How do you cover a site where small patches of nonpolar surface lie among charges of both signs? That is the problem posed by this tautomerase cis-CaaD-like domain-containing protein from Coniophora puteana: a binder has to bury the greasy parts without leaving nearby polar groups stripped of water and short of partners. All structures and binding outcomes here are computed, with no experimental support.

Target sequence: MPAYEVEHICSLSESQKDEIAAAITKIHCSLFKAAPVFVNVRFTDISIHHTYVAGRKSKNNRIFANLRWGPERTSSQIDDLCNSIIAEWKKIVGGEGDKSMNSIFVLGNIIGGIEHGFSVPQAGHDREWAAQNLPAFKKLAEEGNQDYQVLVDAIEGGHAFR

Starting minibinder, 91 residues: MLEKFKERITKEQLVRIFAKVLGKNKYVADRLIPFASTSELRERAKKNKKEYKNLDKEEAAKAIVKDFDKNDLAEFLYVYYGYEEEDVDKV

Backbone model:
């Protein structure tokens, strides 16, 4: 369900993008108990765009984390999310000059939607939603989708969405 | 909690879990590479990824536990399979 938008002024290789996307997926799922198949990450090269901070031209990398809102998400969890992503960014990209991750903004702006043909549940209703949709997840896995096969295995093993 | 799961899970238990997981889906090994916490571990995993898919599930599990950091494997199971501390006593 989440959609992470990575805006980067610095150059990123394909390998760096792969690593950042995997790190964001890992951090999000570790903190919020989400299934990886539902974590979205997009990269946008903004090096040709004008960016301003304090009214002056600036070279900033930034992330917009679009999440579902729920009262169960604390400011401590949000800080952990941002700090963990910044730590991984420093390892993968760097922490100095135009390579630093300057800001991460977390937006509680996903109030609904459709993902892979499934209605996005309200935050906190994922267990019931997964149980209702398990037959459809199995169909996608049977059709060859390995991400849904992993999800089905995790649910049927008694671990995911329990 | 992930931290408690990392602390309690043993390498022997990880072998058993990964044998089960790989027995159901051998291509899961490809998703392990991003969980390697260092460049050295990631390059080792990349070199060995075909082997993990072609070995028998028991031998693949042993190879994976040998090649990866224990905490990285625990985090993988937590993230992709939902394993938690309460599962440790059942393995």
């Amino acid at each position: 369900m989440p959609a992470y938008e990575v805006e980067h002024i610095c150059s990123l290789s394909e390998s760096q993008k792969d690593e950042i996307a995997a790190a964001i997926t890992k951090i999000h799922c570790s903190l919020f108990k989400a299934a990886p198949v539902f974590v979205n990450v997009r990269f946008t090269d903004i090096s040709i765009h004008h960016t301003y901070v304090a009214g002056r031209k600036s070279k900033n990398n930034r992330i917009f984390a679009n999440l579902r809102w729920g009262p169960e998400r604390t400011s401590s969890q949000i800080d952990d999310l941002c700090n963990s992503i910044i730590a991984e960014w420093k390892k993968i990209v760097g922490g100095e000059g135009d390579k630093s991750m300057n800001s991460i903004f977390v937006l509680g702006n996903i109030i609904g939607g459709i993902e892979h043909g499934f209605s996005v549940p309200q935050a906190g209703h994922d267990r019931e939603w997964a149980a209702q949709n398990l037959p459809a997840f199995k169909k996608l896995a049977e059709e060859g989708n390995q991400d849904y096969q992993v999800l089905v295995d995790a649910i049927e093993g008694g671990h995911a969405f329990r | 909690m992930l931290e408690k799961f990392k602390e309690r899970i043993t390498k022997e238990q990880l072998v058993r879990i990964f044998a089960k997981v790989l027995g159901k889906n051998k291509y899961v090994a490809d998703r392990l590479i991003p969980f390697a916490s260092t460049s050295e571990l990631r390059e080792r995993a990349k070199k060995n990824k075909k082997e993990y898919k072609n070995l028998d599930k028991e031998e693949a599990a042993k190879a994976i536990v040998k090649d990866f950091d224990k905490n990285d494997l625990a985090e993988f199971l937590y993230v992709y399979y939902g394993y938690e501390e309460e599962d440790v006593d059942k393995v």

Mutations are always in the binder, and each step is compared with the baseline, the best design so far.

Step 1 is Y80→F + G82→V + E84→Q. In helix 6, Y80 rests against target P36 and V150. In the following loop, G82 makes a backbone hydrogen bond to target R162, and E84 pairs with target K33. Predicted binding is reduced. F80 keeps its partners, V82 adds contact with target H159 and A160, and Q84 touches K33 and R162 without a salt bridge. Losing that charge pair may matter, but the mutations cannot be judged separately.

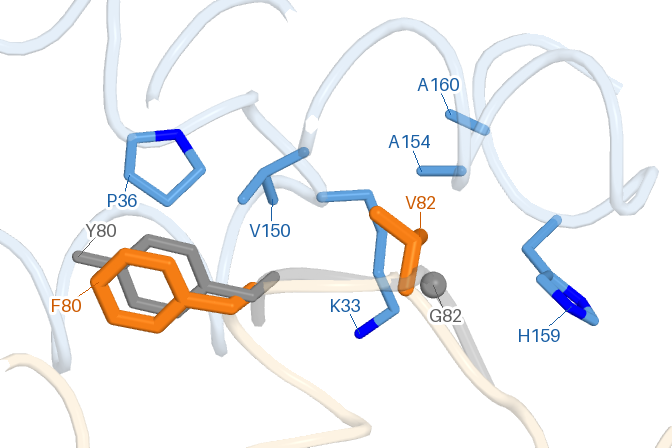
Y80→F + G82→V near target P36, V150, H159 and A160, with old side chains gray, new ones orange and target residues blue. These views use one predicted model apiece and draw its polar contacts as dashes; the description keeps to bonds found in a majority of the models.

Step 2, E86→D, shortens a helix 7 residue that forms a salt bridge with target R162. Predicted binding is essentially unchanged, and E86 stays. D86 has no lasting target contact, so this bridge looks dispensable, perhaps because binder D87 also pairs with R162.

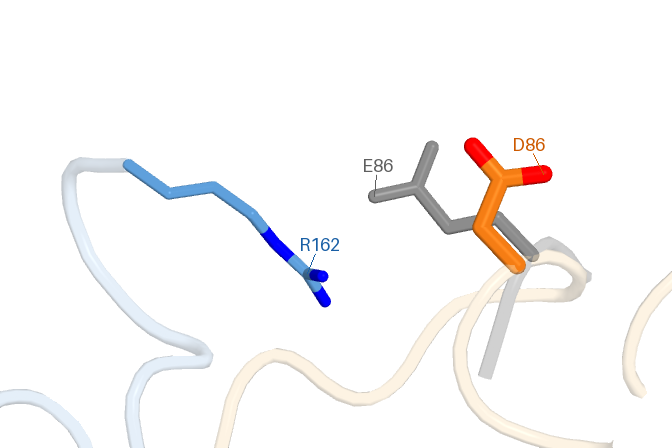
E86→D beside target R162.

Step 3 is F35→E, in helix 3, where the ring lies against target K26. The modelled interaction gets weaker. E35 forms a salt bridge with K26, while binder P34 loses target A22. An exposed charge pair competes with water and probably repays less than a ring covering the lysine's hydrocarbon stem.

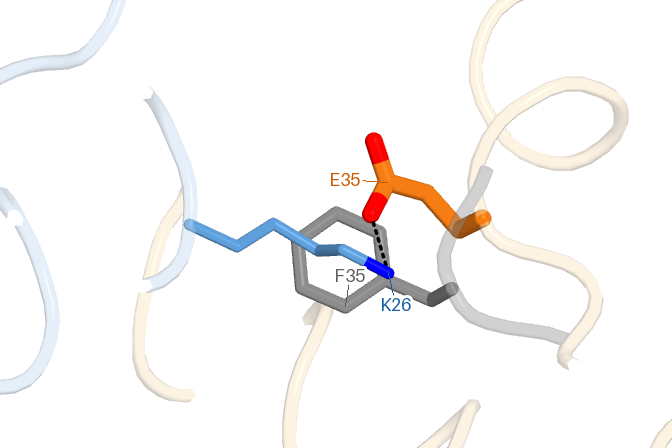
F35→E beside target K26.

Step 4 combines N25→H + E75→Y + D87→Y. Loop residue N25 hydrogen-bonds to target Q146, E75 in helix 6 touches target K26 and bonds to S30, and D87 in helix 7 engages target H159 and R162. The variant underperforms badly in silico. It cannot be placed reliably on the target, so there are no new contacts to interpret. Disturbing so many polar links with bulky rings may be too much at once.

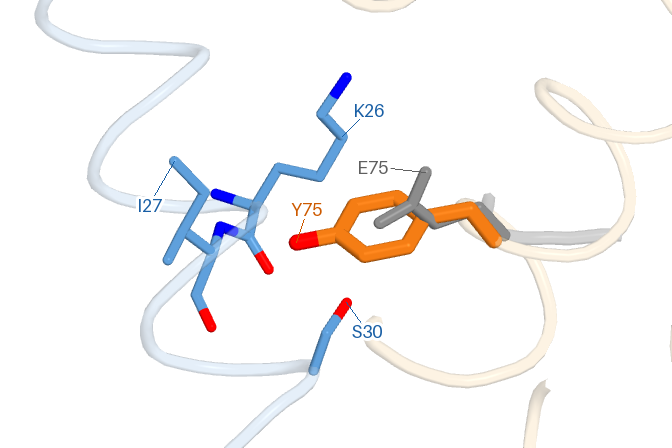
E75→Y, overlaid on the baseline pose, near target K26, I27 and S30.

Step 5, Y81→F, removes the hydroxyl from a helix 6 ring touching target V150 and A154. Predicted binding drops. F81 keeps V150 but contacts target D153 in place of A154. The hydroxyl may help seat the ring at this partly polar edge, although no lost hydrogen bond explains the result.

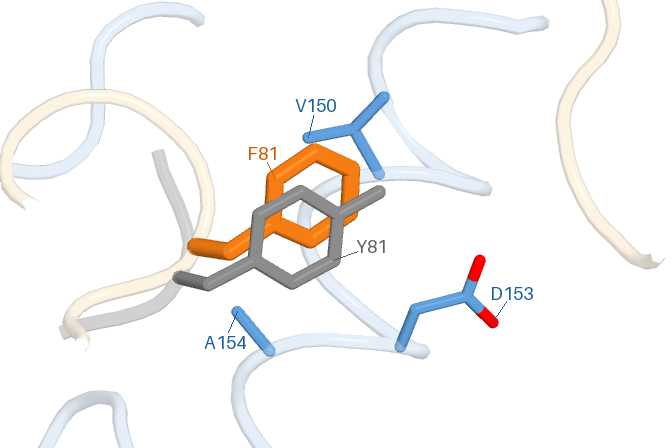
Y81→F with target V150, D153 and A154.

Step 6 is K24→P, in helix 2, where the lysine leans on target D153. This underperforms in silico. P24 makes no persistent contact with the target, and because proline lacks a backbone NH, it may also disturb the helix.

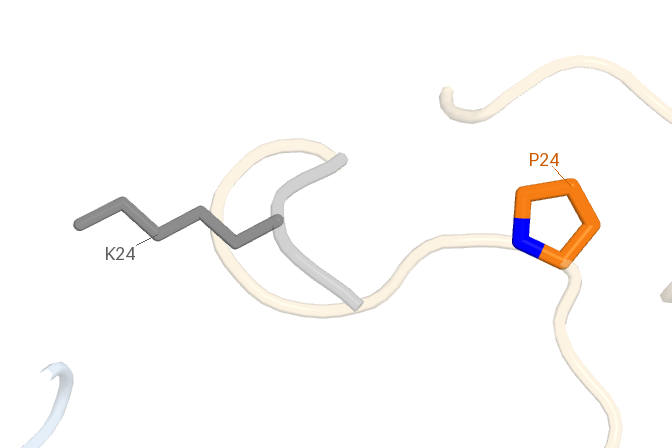
K24→P, with the old binder overlaid on the new pose.

Step 7, E75→D, shortens the acid that touches target K26 and hydrogen-bonds to S30. The modelled interaction holds about level, so the starting design remains the baseline. D75 exchanges the S30 bond for a salt bridge with K26, apparently an even trade.

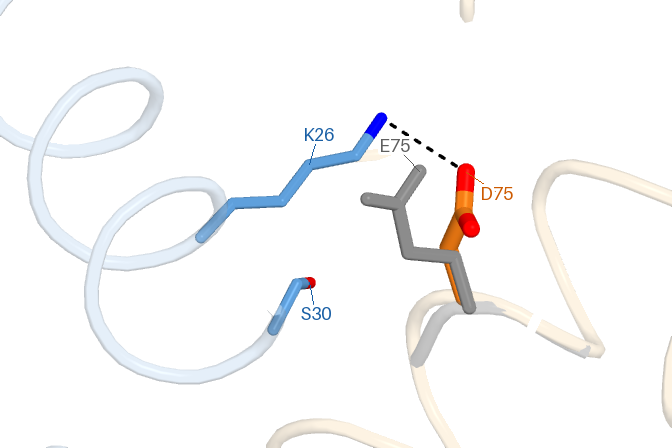
E75→D with target K26 and S30.

Step 8 is R31→L. This helix 3 arginine lies against target Q146 and D147, forming a salt bridge with the latter. Predicted binding is greatly improved, and the variant becomes the baseline. L31 now covers target V150, which binder Y80 releases, while binder Y27 gains contact with V150 and a hydrogen bond to D147. Leucine probably suits the nonpolar patch and leaves room for the tyrosine to take over as the aspartate's partner.

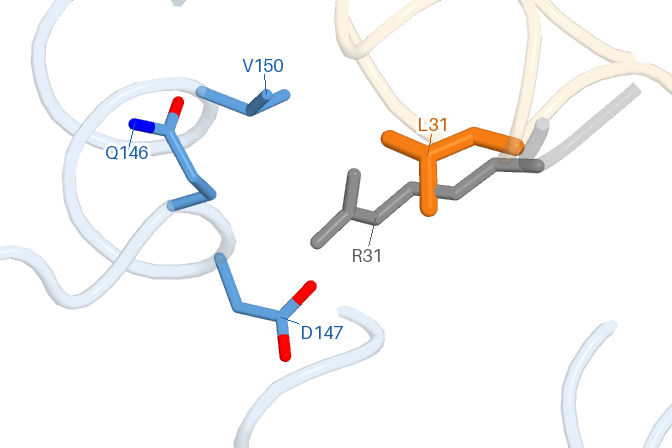
R31→L with target Q146, D147 and V150.

Step 9, V21→L, enlarges a helix 2 residue with no regular target contact. The modelled interaction weakens. L21 also stays off the target. Binder Y80 regains target V150, but binder V79 loses target P36, and binder Y81 loses a backbone hydrogen bond with target A160. The extra bulk may shift helix 6 from within the binder.

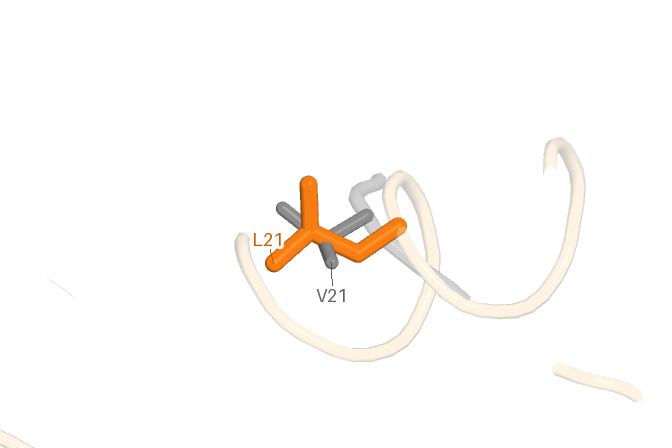
V21→L, with no target residue close enough to draw.

Step 10 is Y27→F + R42→K + E86→L. Y27, in helix 3, touches target Q146, D147 and V150 and hydrogen-bonds to D147. R42, in helix 4, pairs with target E19, and E86 with target R162. Predicted binding is sharply reduced. F27 retains only Q146, and K42 and L86 disengage. Since the E86 bridge looks expendable in step 2, the other losses are likelier causes, though neither is isolated.

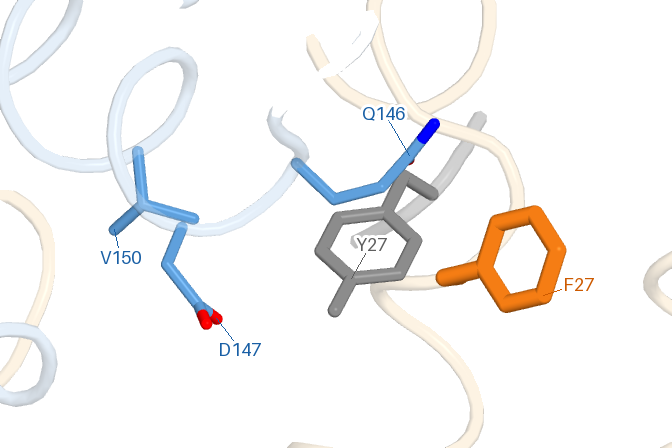
Y27→F with target Q146, D147 and V150.

Step 11, Y83→T, replaces a loop ring resting on target H159. The variant underperforms in silico. T83 only grazes H159, and the links from binder Y81 to target A160 and from binder G82 and E86 to target R162 disappear. The ring plausibly holds the target's tail in place for its neighbours.

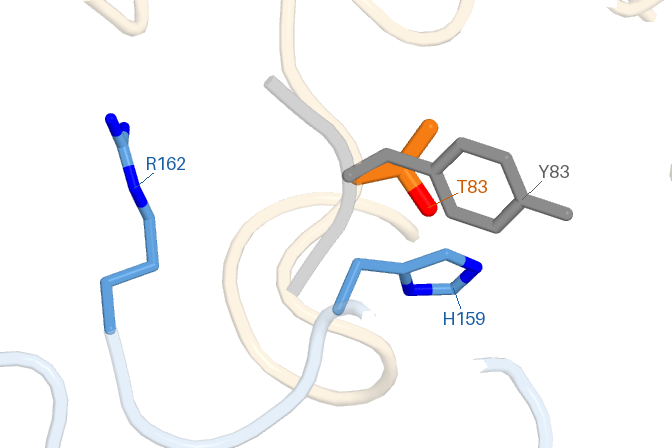
Y83→T near target H159 and R162.

Step 12 tries Y27→Q + E75→W + E86→Q. Y27 spans target Q146, D147 and V150, E75 meets target K26 and S30, and E86 pairs with target R162. The modelled interaction gets much weaker. Q27 reaches only Q146 and Q86 scarcely meets R162, while W75 preserves the old contacts. As in step 10, position 27 loses D147 and V150, which suggests that the tyrosine matters without proving it.

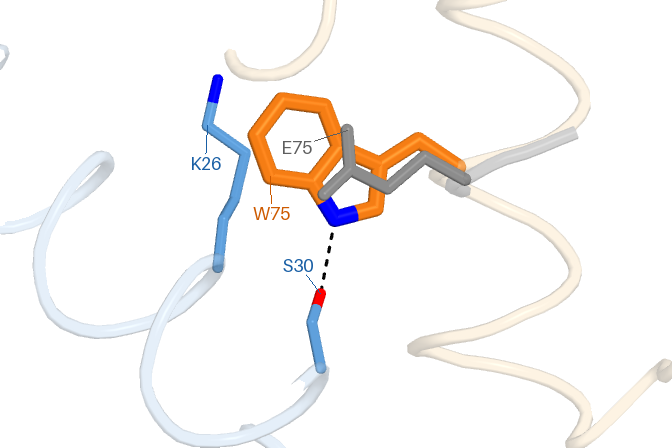
E75→W with target K26 and S30.

Step 13 is K24→M + L31→I + G82→Q. K24 touches target D153, L31 covers target V150, and the G82 backbone bonds to target R162. This outperforms the baseline in silico, and all three mutations carry forward. M24 and I31 keep the same partners. Q82 retains the R162 bond, touches target A160 and hydrogen-bonds to the backbone of target K33 and F161. Elsewhere some packing shifts, and binder P34 and Y78 gain hydrogen bonds to target K26 and K33, respectively. An amide tying two target loops together is an appealing explanation, but the credit belongs to the combination.

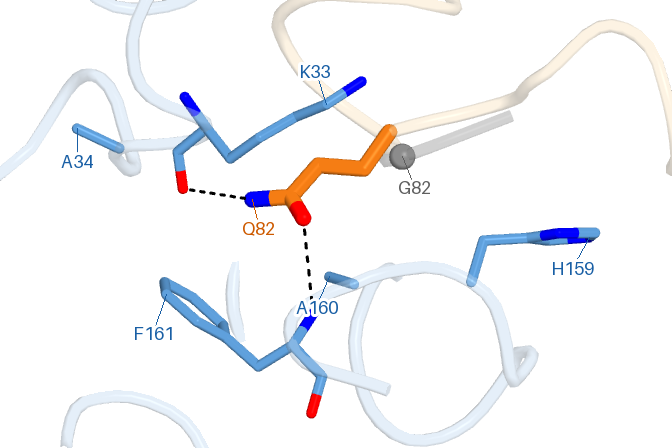
G82→Q among target K33, A34, H159, A160 and F161.

Step 14 is M24→R + Y81→F + Q82→G. M24 contacts target D153, Y81 sits on target D153 and A154, and Q82 links the target loops. Predicted binding is reduced. R24 forms salt bridges with target D153 and E156, and F81 keeps its partners and adds a backbone bond to target A160, but G82 holds only the R162 bond. The new charge pairs apparently cannot make up for losing the glutamine, the tyrosine hydroxyl or both.

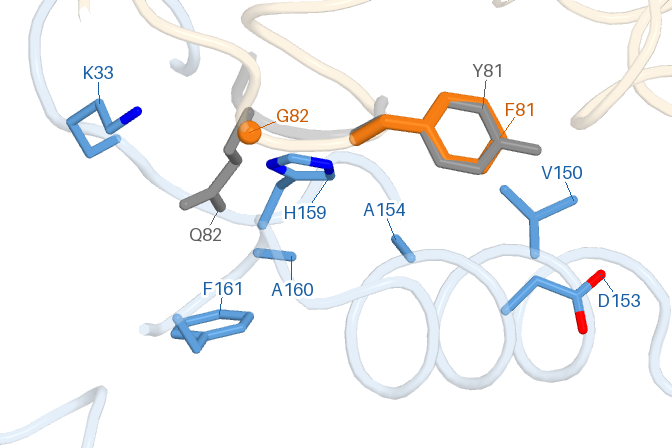
Y81→F + Q82→G near target K33, D153, A154, A160 and F161.

Step 15 brings N25→L + Y81→W + Y83→R. N25 bonds to target Q146, Y81 contacts target D153 and A154, and Y83 lies on target H159. In silico it underperforms by a wide margin. No dependable bound arrangement emerges, so contacts cannot explain the result, though changing positions 81 and 83 is already costly in steps 5 and 11.

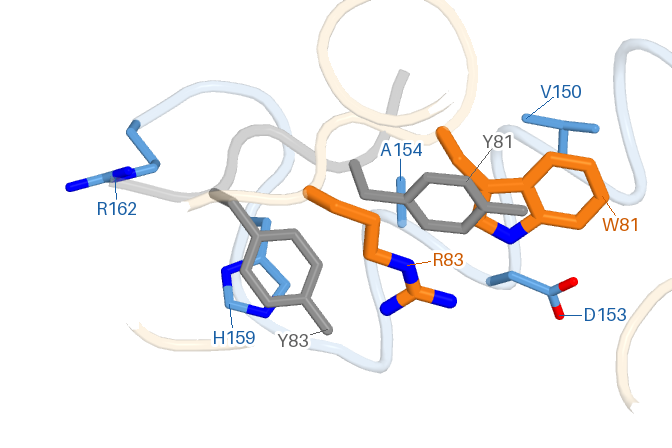
Y81→W + Y83→R near target D153, A154, H159 and R162.

The best design comes from step 13. It differs from the start by K24→M + R31→I + G82→Q, with a confidently modelled interface and much improved predicted binding.

Final sequence: MLEKFKERITKEQLVRIFAKVLGMNKYVADILIPFASTSELRERAKKNKKEYKNLDKEEAAKAIVKDFDKNDLAEFLYVYYQYEEEDVDKV

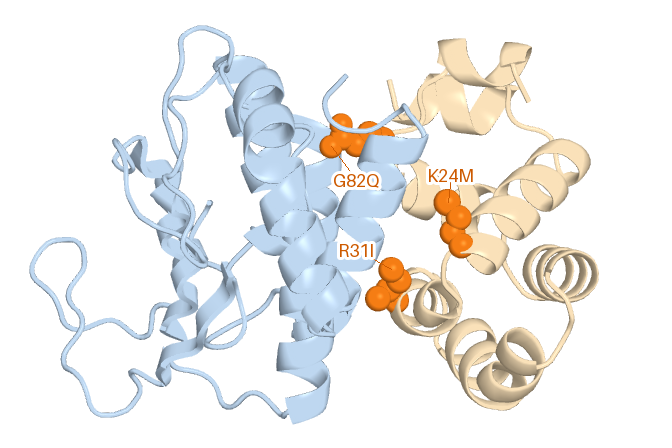
The final complex, with the target pale blue, the binder pale orange and the side chains of K24→M + R31→I + G82→Q as orange spheres.

So what does this target want? Around target V150 and D147, the predictions favor a branched nonpolar side chain at binder position 31, the best-supported gain, alongside a tyrosine at 27 that offers both a ring and a hydroxyl. Toward the target's tail, they favor tyrosines at 81 and 83 and, on evidence from combined mutations, a glutamine at 82 that reaches the target backbone. Against target K26, they prefer phenylalanine at 35 to an acid. Lysine or methionine serves at binder position 24, and either acid is tolerated at 75 and 86.

The predictions discourage proline at 24, extra bulk at 21 and replacing several polar contacts at once. They also give little reason to chase salt bridges: on this surface they tend to favor covering the nonpolar patches while neutral hydrogen-bonding groups satisfy the polar atoms around them.